User: The target is the Replication factor C C-terminal domain-containing protein from Agaricomycotina.

Target sequence: MRVAAPNRVEMQTVMQHVSKRAGFDLPPEVADKIIDDSAGNLRKAILCLEALKMQPDLTNSSLAIAKPDWESYCHKVADLILSEQTPARVMEVRQKFYELLSHCIPPTVILKTVADRVVEKVDEQIKADVIHWAAIYETRMRIGSKKIYHLEAWVIKVMSIYKHFFYDMDLSGFD

Starting minibinder: NEEEEEEEEEKEEKEEEYEIFKEPVEEFFSDLLEEVEEKVTDEEKREEKIEELKEMRKMYLEDLKDNFLN

Predicted complex (target, then binder):
């Protein structure tokens, strides 16, 4: 017996059905973006649809939190990354990424904005590494799946680069 | 067979993605473990934190592997 996940047409149909039952119009373009961002996971798509329903200006745009707000939010994520490099902070950043994604901010935009902010604040000696790994993970996000995990992996890599920079300074003082 | 070749190619790609993510995760936890061993002086507290970090690393890597290979 073959058990298949819903295809794009089936997901679009279900999402239109749910939006009609909830009493709001869902533009097909917005539904397509949610389907793409949900990577074929209907449950994630429905959760994203529910988050968009709670937005007061859903009917005015296909879209997301106001641009100044999301950019400030990304800058706060960058500040969190640089303030502490622990597993707890990684989980905190993960929650911030889920919030951005639920407001339909594209993952590549999130990565670029957070990376630009990190580059502004870090020592010159590590800027190139931060940018290098951002490019690697951006490329993998475009051709791979599991976009949230690519964002998180970049965060972890930045945290490791940052800790190594300070660790190397300590060791060089003790030859 | 085309199905076998496509399946094998997809598996190789997923394994390459996992390895790229595994390396920074292992580095991150190694740095944390080293810091705990150097800076936590209470032996019982140090051992507890070390075991906590090792368990977190195991769980994180297992979750990562499941999401990239399955």
């Amino acid at each position: 017996m073959r058990v298949a996940a819903p295809n794009r047409v089936e997901m679009q149909t279900v999402m239109q059905h749910v939006s009609k039952r909830a009493g709001f119009d869902l533009p097909p373009e917005v539904a397509d973006k949610i389907i793409d961002d949900s990577a074929g996971n209907l449950r994630k798509a429905i959760l994203c649809l529910e988050a968009l329903k709670m937005q007061p200006d859903l009917t005015n745009s296909s879209l997301a939190i106001a641009k100044p707000d999301w950019e400030s939010y990304c800058h706060k994520v960058a500040d969190l990354i640089l303030s502490e490099q622990t597993p707890a902070r990684v989980m905190e950043v993960r929650q911030k990424f889920y919030e951005l994604l639920s407001h339909c901010i594209p993952p590549t935009v999130i990565l670029k904005t957070v990376a630009d902010r990190v580059v502004e604040k870090v020592d010159e000696q590590i800027k190139a590494d931060v940018i290098h790994w951002a490019a690697i993970y951006e490329t993998r996000m475009r051709i791979g799946s599991k976009k949230i995990y690519h964002l998180e992996a970049w965060v972890i890599k930045v945290m490791s680069i940052y800790k190594h920079f300070f660790y190397d300074m300590d060791l060089s003082g003790f030859d | 067979n085309e199905e076998e070749e496509e399946e094998e190619e997809e598996k190789e790609e997923k394994e390459e993605e996992y390895e790229i993510f595994k390396e920074p995760v292992e580095e991150f936890f190694s740095d944390l473990l080293e810091e705990v061993e150097e800076k936590v002086t209470d032996e019982e507290k140090r051992e507890e934190k070390i075991e906590e970090l090792k368990e977190m690393r195991k769980m994180y890597l297992e979750d990562l592997k499941d999401n990239f290979l399955n």

Model: Nothing here is measured; every structure and every effect on binding is a model's prediction.

User: Does Y60F undermine what the starting binder already does well?

Model: No, it builds on it, with better predicted binding. On the binder's second helix, Tyr60 lies against the target's Met91, Glu152 and Ile156 and hydrogen bonds to Glu152. Phe60 gives up that bond and meets Pro87, Val90 and Met91, a nonpolar patch that plausibly suits a ring without a hydroxyl. Binder Leu32 also gains contact with target Lys163. This mutant becomes the working design.

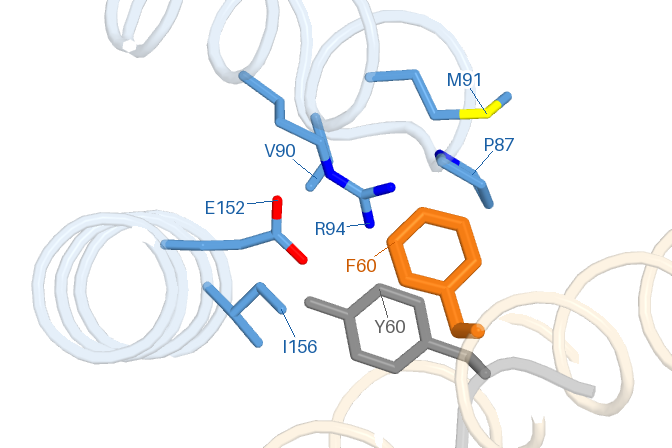
Y60F near target Pro87, Val90, Met91 and Glu152, with the old side chain gray, the new one orange and target residues blue. These views use one predicted model apiece and draw its polar contacts as dashes; the discussion ignores those that don't recur across predictions.

User: What's the verdict on I20F?

Model: Favourable: predicted binding improves greatly. Ile20, on the first helix, only grazes the target's Arg140, whereas Phe20 rests against both Arg140 and Tyr137. The larger ring probably covers surface that isoleucine cannot reach. The swap joins the working design.

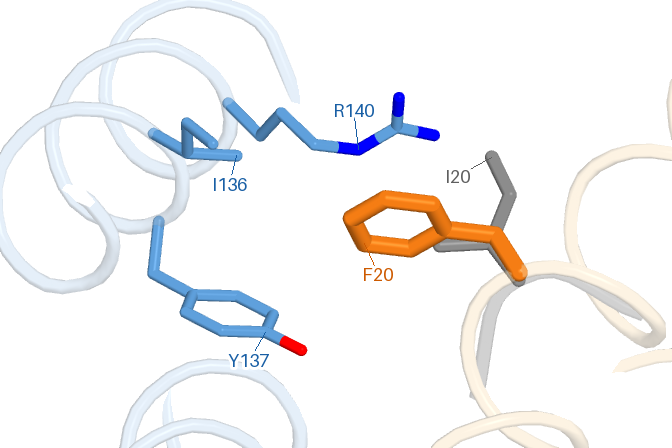
I20F beside target Ile136, Tyr137 and Arg140.

User: Does the F29L mutant bind more tightly or more loosely than the working design?

Model: Neither; it is predicted to bind about as well. Phe29 in the first helix leans on target Pro87, which the smaller leucine hardly reaches. That contact seems to contribute little. Phe29 stays.

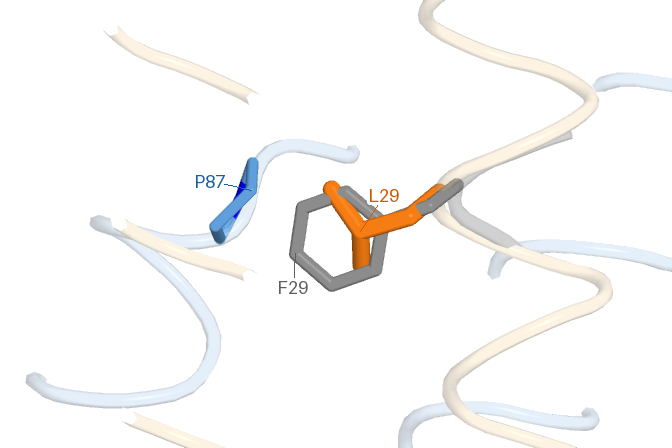
F29L beside target Pro87.

User: Are F21L and E55R together tolerated without loss of affinity?

Model: Yes, and predicted affinity even improves. Leu21 keeps the first helix against target Tyr149 and His150 but loses Phe21's contact with Ala153. Position 55, on the second helix, has no lasting target contact before or after.

Nearby, binder Glu16 gains a salt bridge to Arg140, and Glu17 gains hydrogen bonds to His150 and the Ser145 backbone. Binder Leu53 loses touch with Pro87, and Asn67 loses its backbone hydrogen bond to Lys146. A smaller residue at 21 may let the helix settle differently, but neither swap is tested alone. Both are carried forward.

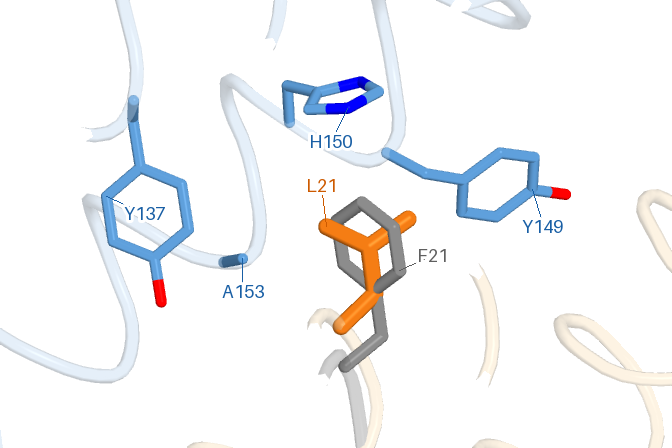
F21L near target Tyr137, Tyr149, His150 and Ala153.

User: Give me a call on T41K: keep, cut, or indifferent?

Model: Indifferent; predicted binding is flat. Neither threonine nor lysine holds on to the target from this loop between the helices. Binder Phe60 picks up a contact with Pro87, to no evident benefit. Thr41 stays.

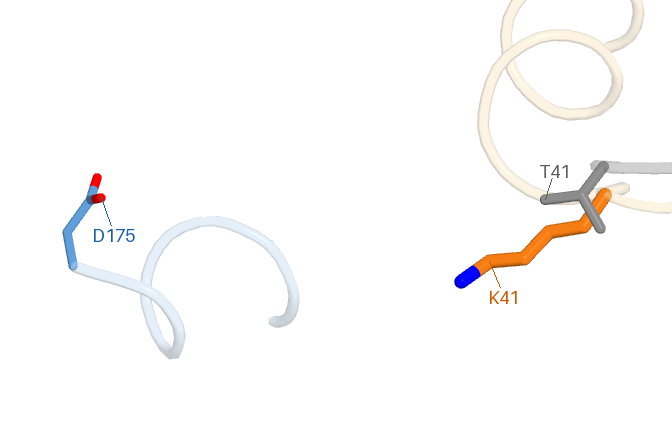
T41K with target Asp175.

User: Does D63L undermine what the working design does well?

Model: Yes, predicted binding falls sharply. From the second helix, Asp63 forms a salt bridge with target Arg94 and both touches and hydrogen bonds to Tyr149. Leucine can make neither polar interaction, and the binder adopts a different pose, with Leu63 against Pro87. The carboxylate probably helps fix the binder's position, so Asp63 stays.

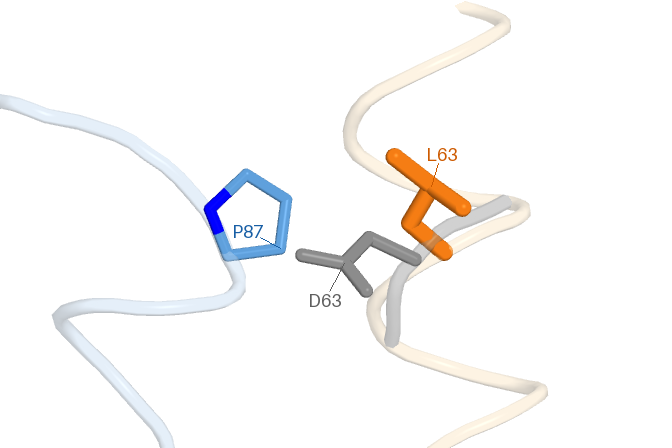
D63L near target Pro87, with the two binders superimposed.

User: What's the verdict on P24L with F60Y?

Model: Unfavourable, with much weaker predicted binding. In the working design, Pro24 sits on target Ala153, and Phe60 on Val90 and Met91. The mutant has no reliable pose, so its contacts can't be read. Leucine might crowd Ala153 or reshape the first helix, and restoring tyrosine reverses an earlier gain, but their effects can't be separated. Both are dropped.

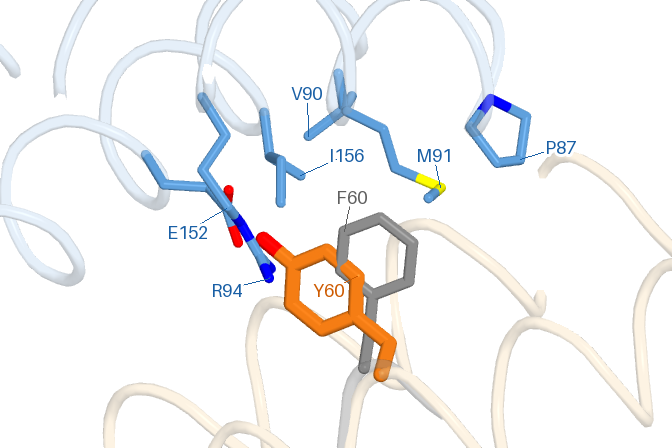
F60Y superimposed on the working design's pose, near target Val90, Met91 and Glu152.

User: Does combining K39R and M56Q make binding tighter or looser?

Model: Neither; modelled binding is about the same. Lys39, late in the first helix, only brushes target Tyr167 and Asp170, while Arg39 forms a salt bridge with Asp170. On the second helix, Gln56 touches Pro87 as Met56 does. The new bridge brings no clear net gain, and neither swap is kept.

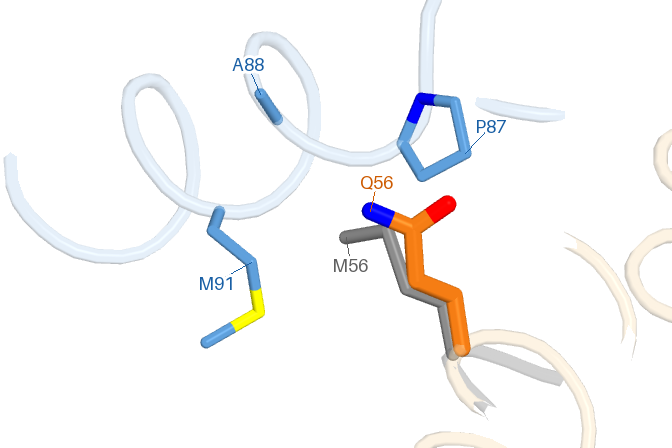
M56Q near target Pro87, Ala88 and Met91.

User: Is E8P with K39R tolerated without loss of affinity?

Model: Yes, with predicted affinity unchanged. Proline can disrupt a helix, but position 8 lies early in the first one and has no persistent target contact as either residue. Here Arg39 has none either, so its bridge to Asp170 looks undependable. The working design stands.

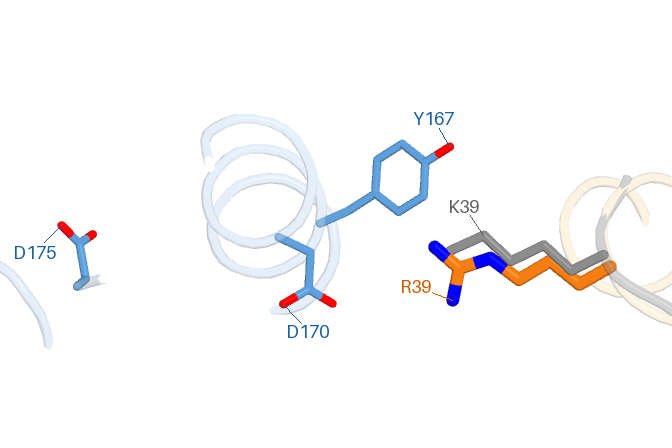
K39R near target Tyr167, Asp170 and Asp175.

User: And K39R alone: keep, cut, or indifferent?

Model: Indifferent; computed binding is level. This time Arg39 lies against target Tyr167. Its partner varies from mutant to mutant, which suggests a mobile side chain at the rim of the interface. Lys39 stays.

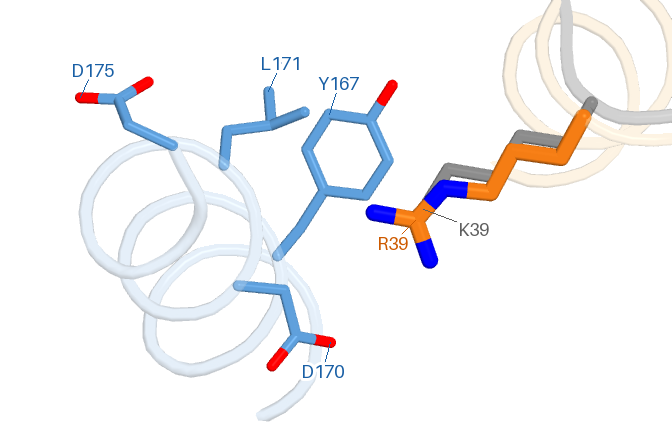
K39R near target Tyr167, Asp170, Leu171 and Asp175.

User: Do E27Q and D31S together undermine the working design?

Model: No, the mutant keeps pace in predicted binding. On the first helix, Glu27's salt bridge to target Lys157 becomes a hydrogen bond from neutral Gln27. The shorter Ser31 loses Asp31's hydrogen bond and packing with His164. These polar contacts may add little because water competes for them. Neither swap is adopted.

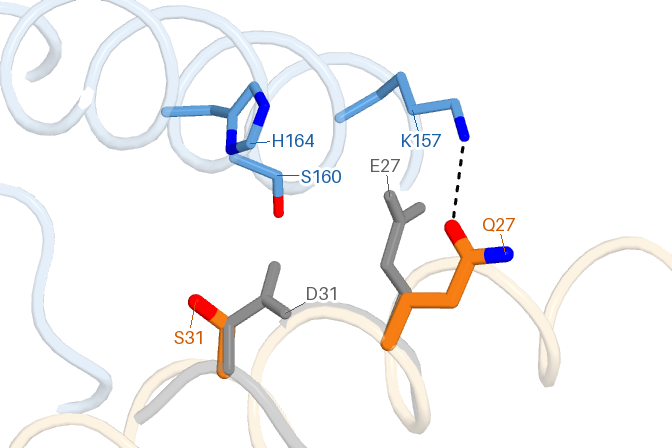
E27Q and D31S near target Lys157, Ser160 and His164.

User: What's the verdict on M56Q alone?

Model: Neutral. Predicted binding is unchanged. Glutamine is about as long as methionine and still reaches target Pro87, so this contact apparently tolerates a polar tip. Met56 stays.

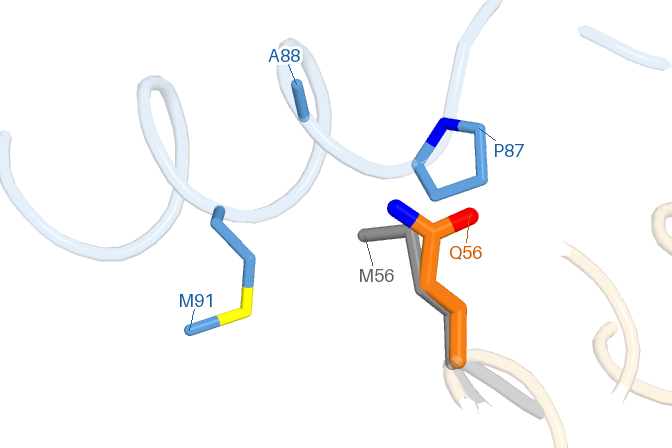
M56Q beside target Pro87, Ala88 and Met91.

User: Does the E17R mutant bind more tightly or more loosely?

Model: Far more loosely, by prediction. From the first helix, Glu17 nestles against target Gly144 and His150 and hydrogen bonds to His150 and to Ser145, including its backbone. With arginine, no trustworthy pose emerges. A longer, positive side chain probably cannot replace this hydrogen bond acceptor, and nearby target Arg140 may repel it. Glu17 stays.

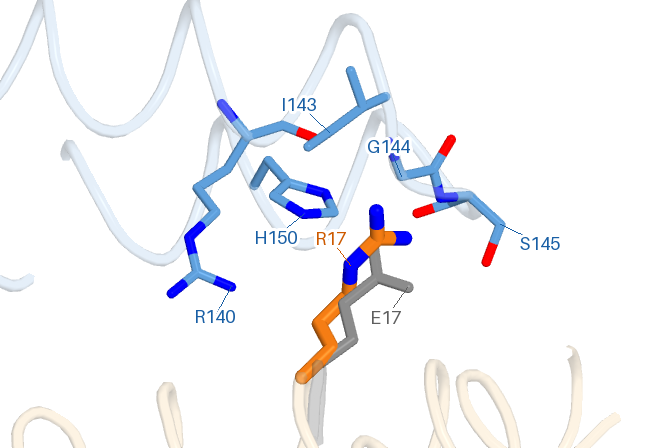
E17R superimposed on the working design's pose, near target Arg140, Gly144, Ser145 and His150.

User: Is N67L tolerated without loss of affinity?

Model: Yes, expected affinity holds steady. Near the end of the second helix, Asn67 touches and hydrogen bonds to target Tyr149; Leu67 lies against Lys146 instead. Binder Asp63 also loses its hydrogen bond to Tyr149. Those bonds therefore seem dispensable, which hints that Asp63 matters more for its bridge to Arg94. Asn67 stays.

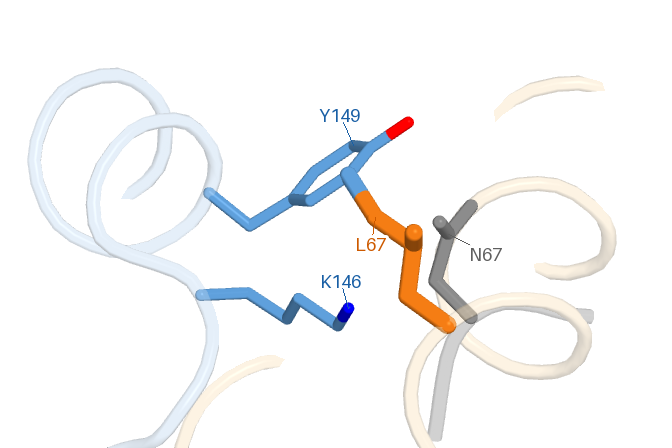
N67L near target Lys146 and Tyr149.

User: Your call on M56I: keep, cut, or indifferent?

Model: Indifferent; predicted binding is flat. Branched isoleucine meets target Pro87 as methionine does, with no new partner. Met56 remains.

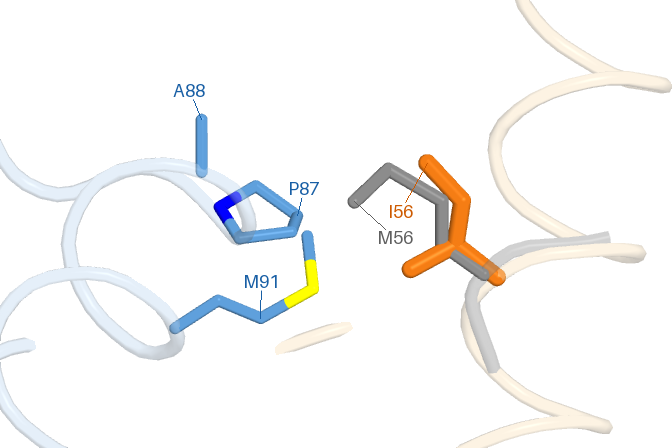
M56I near target Pro87, Ala88 and Met91.

User: Do M56F and L64F together undermine the working design?

Model: Yes, predicted binding is weaker. On the second helix, Phe56 still touches target Pro87, and Phe64 adds Glu152 to Leu64's contact with Tyr149. Elsewhere, binder Glu17 gains a salt bridge to Arg140 but loses its bond to the Ser145 backbone, Pro24 shifts from Ala153 to Lys157, Leu53 regains Pro87, and Asp63 loses its hydrogen bond to Tyr149. The added bulk may disturb the fit of both helices, though neither swap can be singled out. Both are dropped.

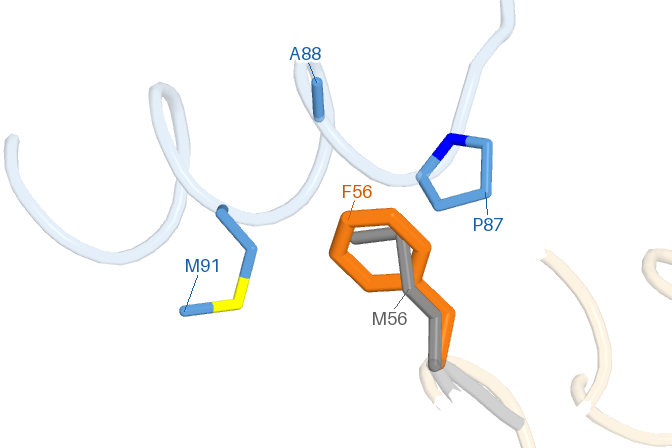
M56F near target Pro87, Ala88 and Met91, with the two binders superimposed.

User: What's the verdict on F20Y?

Model: Neutral, with little change in predicted binding. In the working design, Phe20 contacts target Ile136, Tyr137 and Arg140. Tyr20 keeps Arg140 but trades the other two for packing and a hydrogen bond with His150. Binder Glu16 loses its bridge to Arg140, while Asn67 regains its backbone bond to Lys146. Gains and losses may cancel, and Phe20 stays.

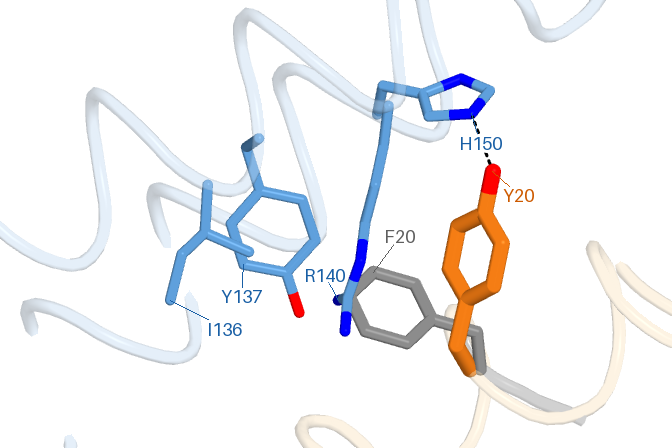
F20Y near target Ile136, Tyr137, Arg140 and His150.

User: Which design comes out best, and what does this target want from a binder?

Model: The best carries I20F, F21L, E55R and Y60F. It is predicted to bind far better than the start, with a confidently modelled interface.

Final sequence: NEEEEEEEEEKEEKEEEYEFLKEPVEEFFSDLLEEVEEKVTDEEKREEKIEELKRMRKMFLEDLKDNFLN

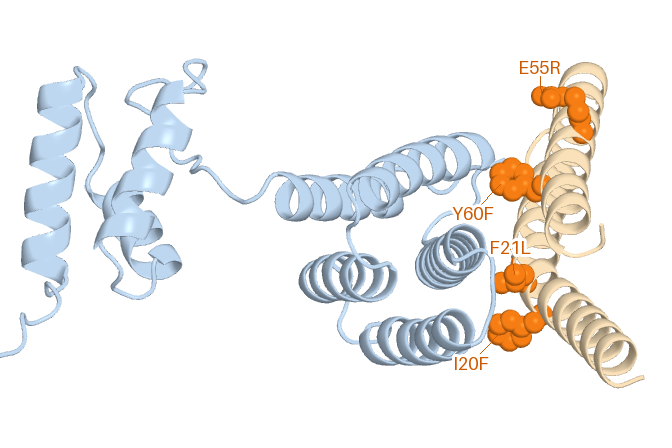
The final complex, with the target pale blue, the binder pale orange and side chains that differ from the start as orange spheres.

The predictions favor an aromatic ring at binder position 20, against target Arg140, and phenylalanine over tyrosine at 60, by Val90 and Met91. They favor two acidic anchors: Glu17 for Ser145 and His150, and Asp63 for Arg94. Leu21 against Tyr149 and His150 is supported only in combination with Arg55. Binder Phe28 spans a broad patch including Pro87, Val90, Ile156 and Met159, though no swap tests it.

Positions 27, 29, 31, 39, 41, 56 and 67 each accept at least one alternative without a predicted gain. The changes to avoid are arginine at 17, leucine at 63, Leu24 paired with Tyr60, and phenylalanines at both 56 and 64.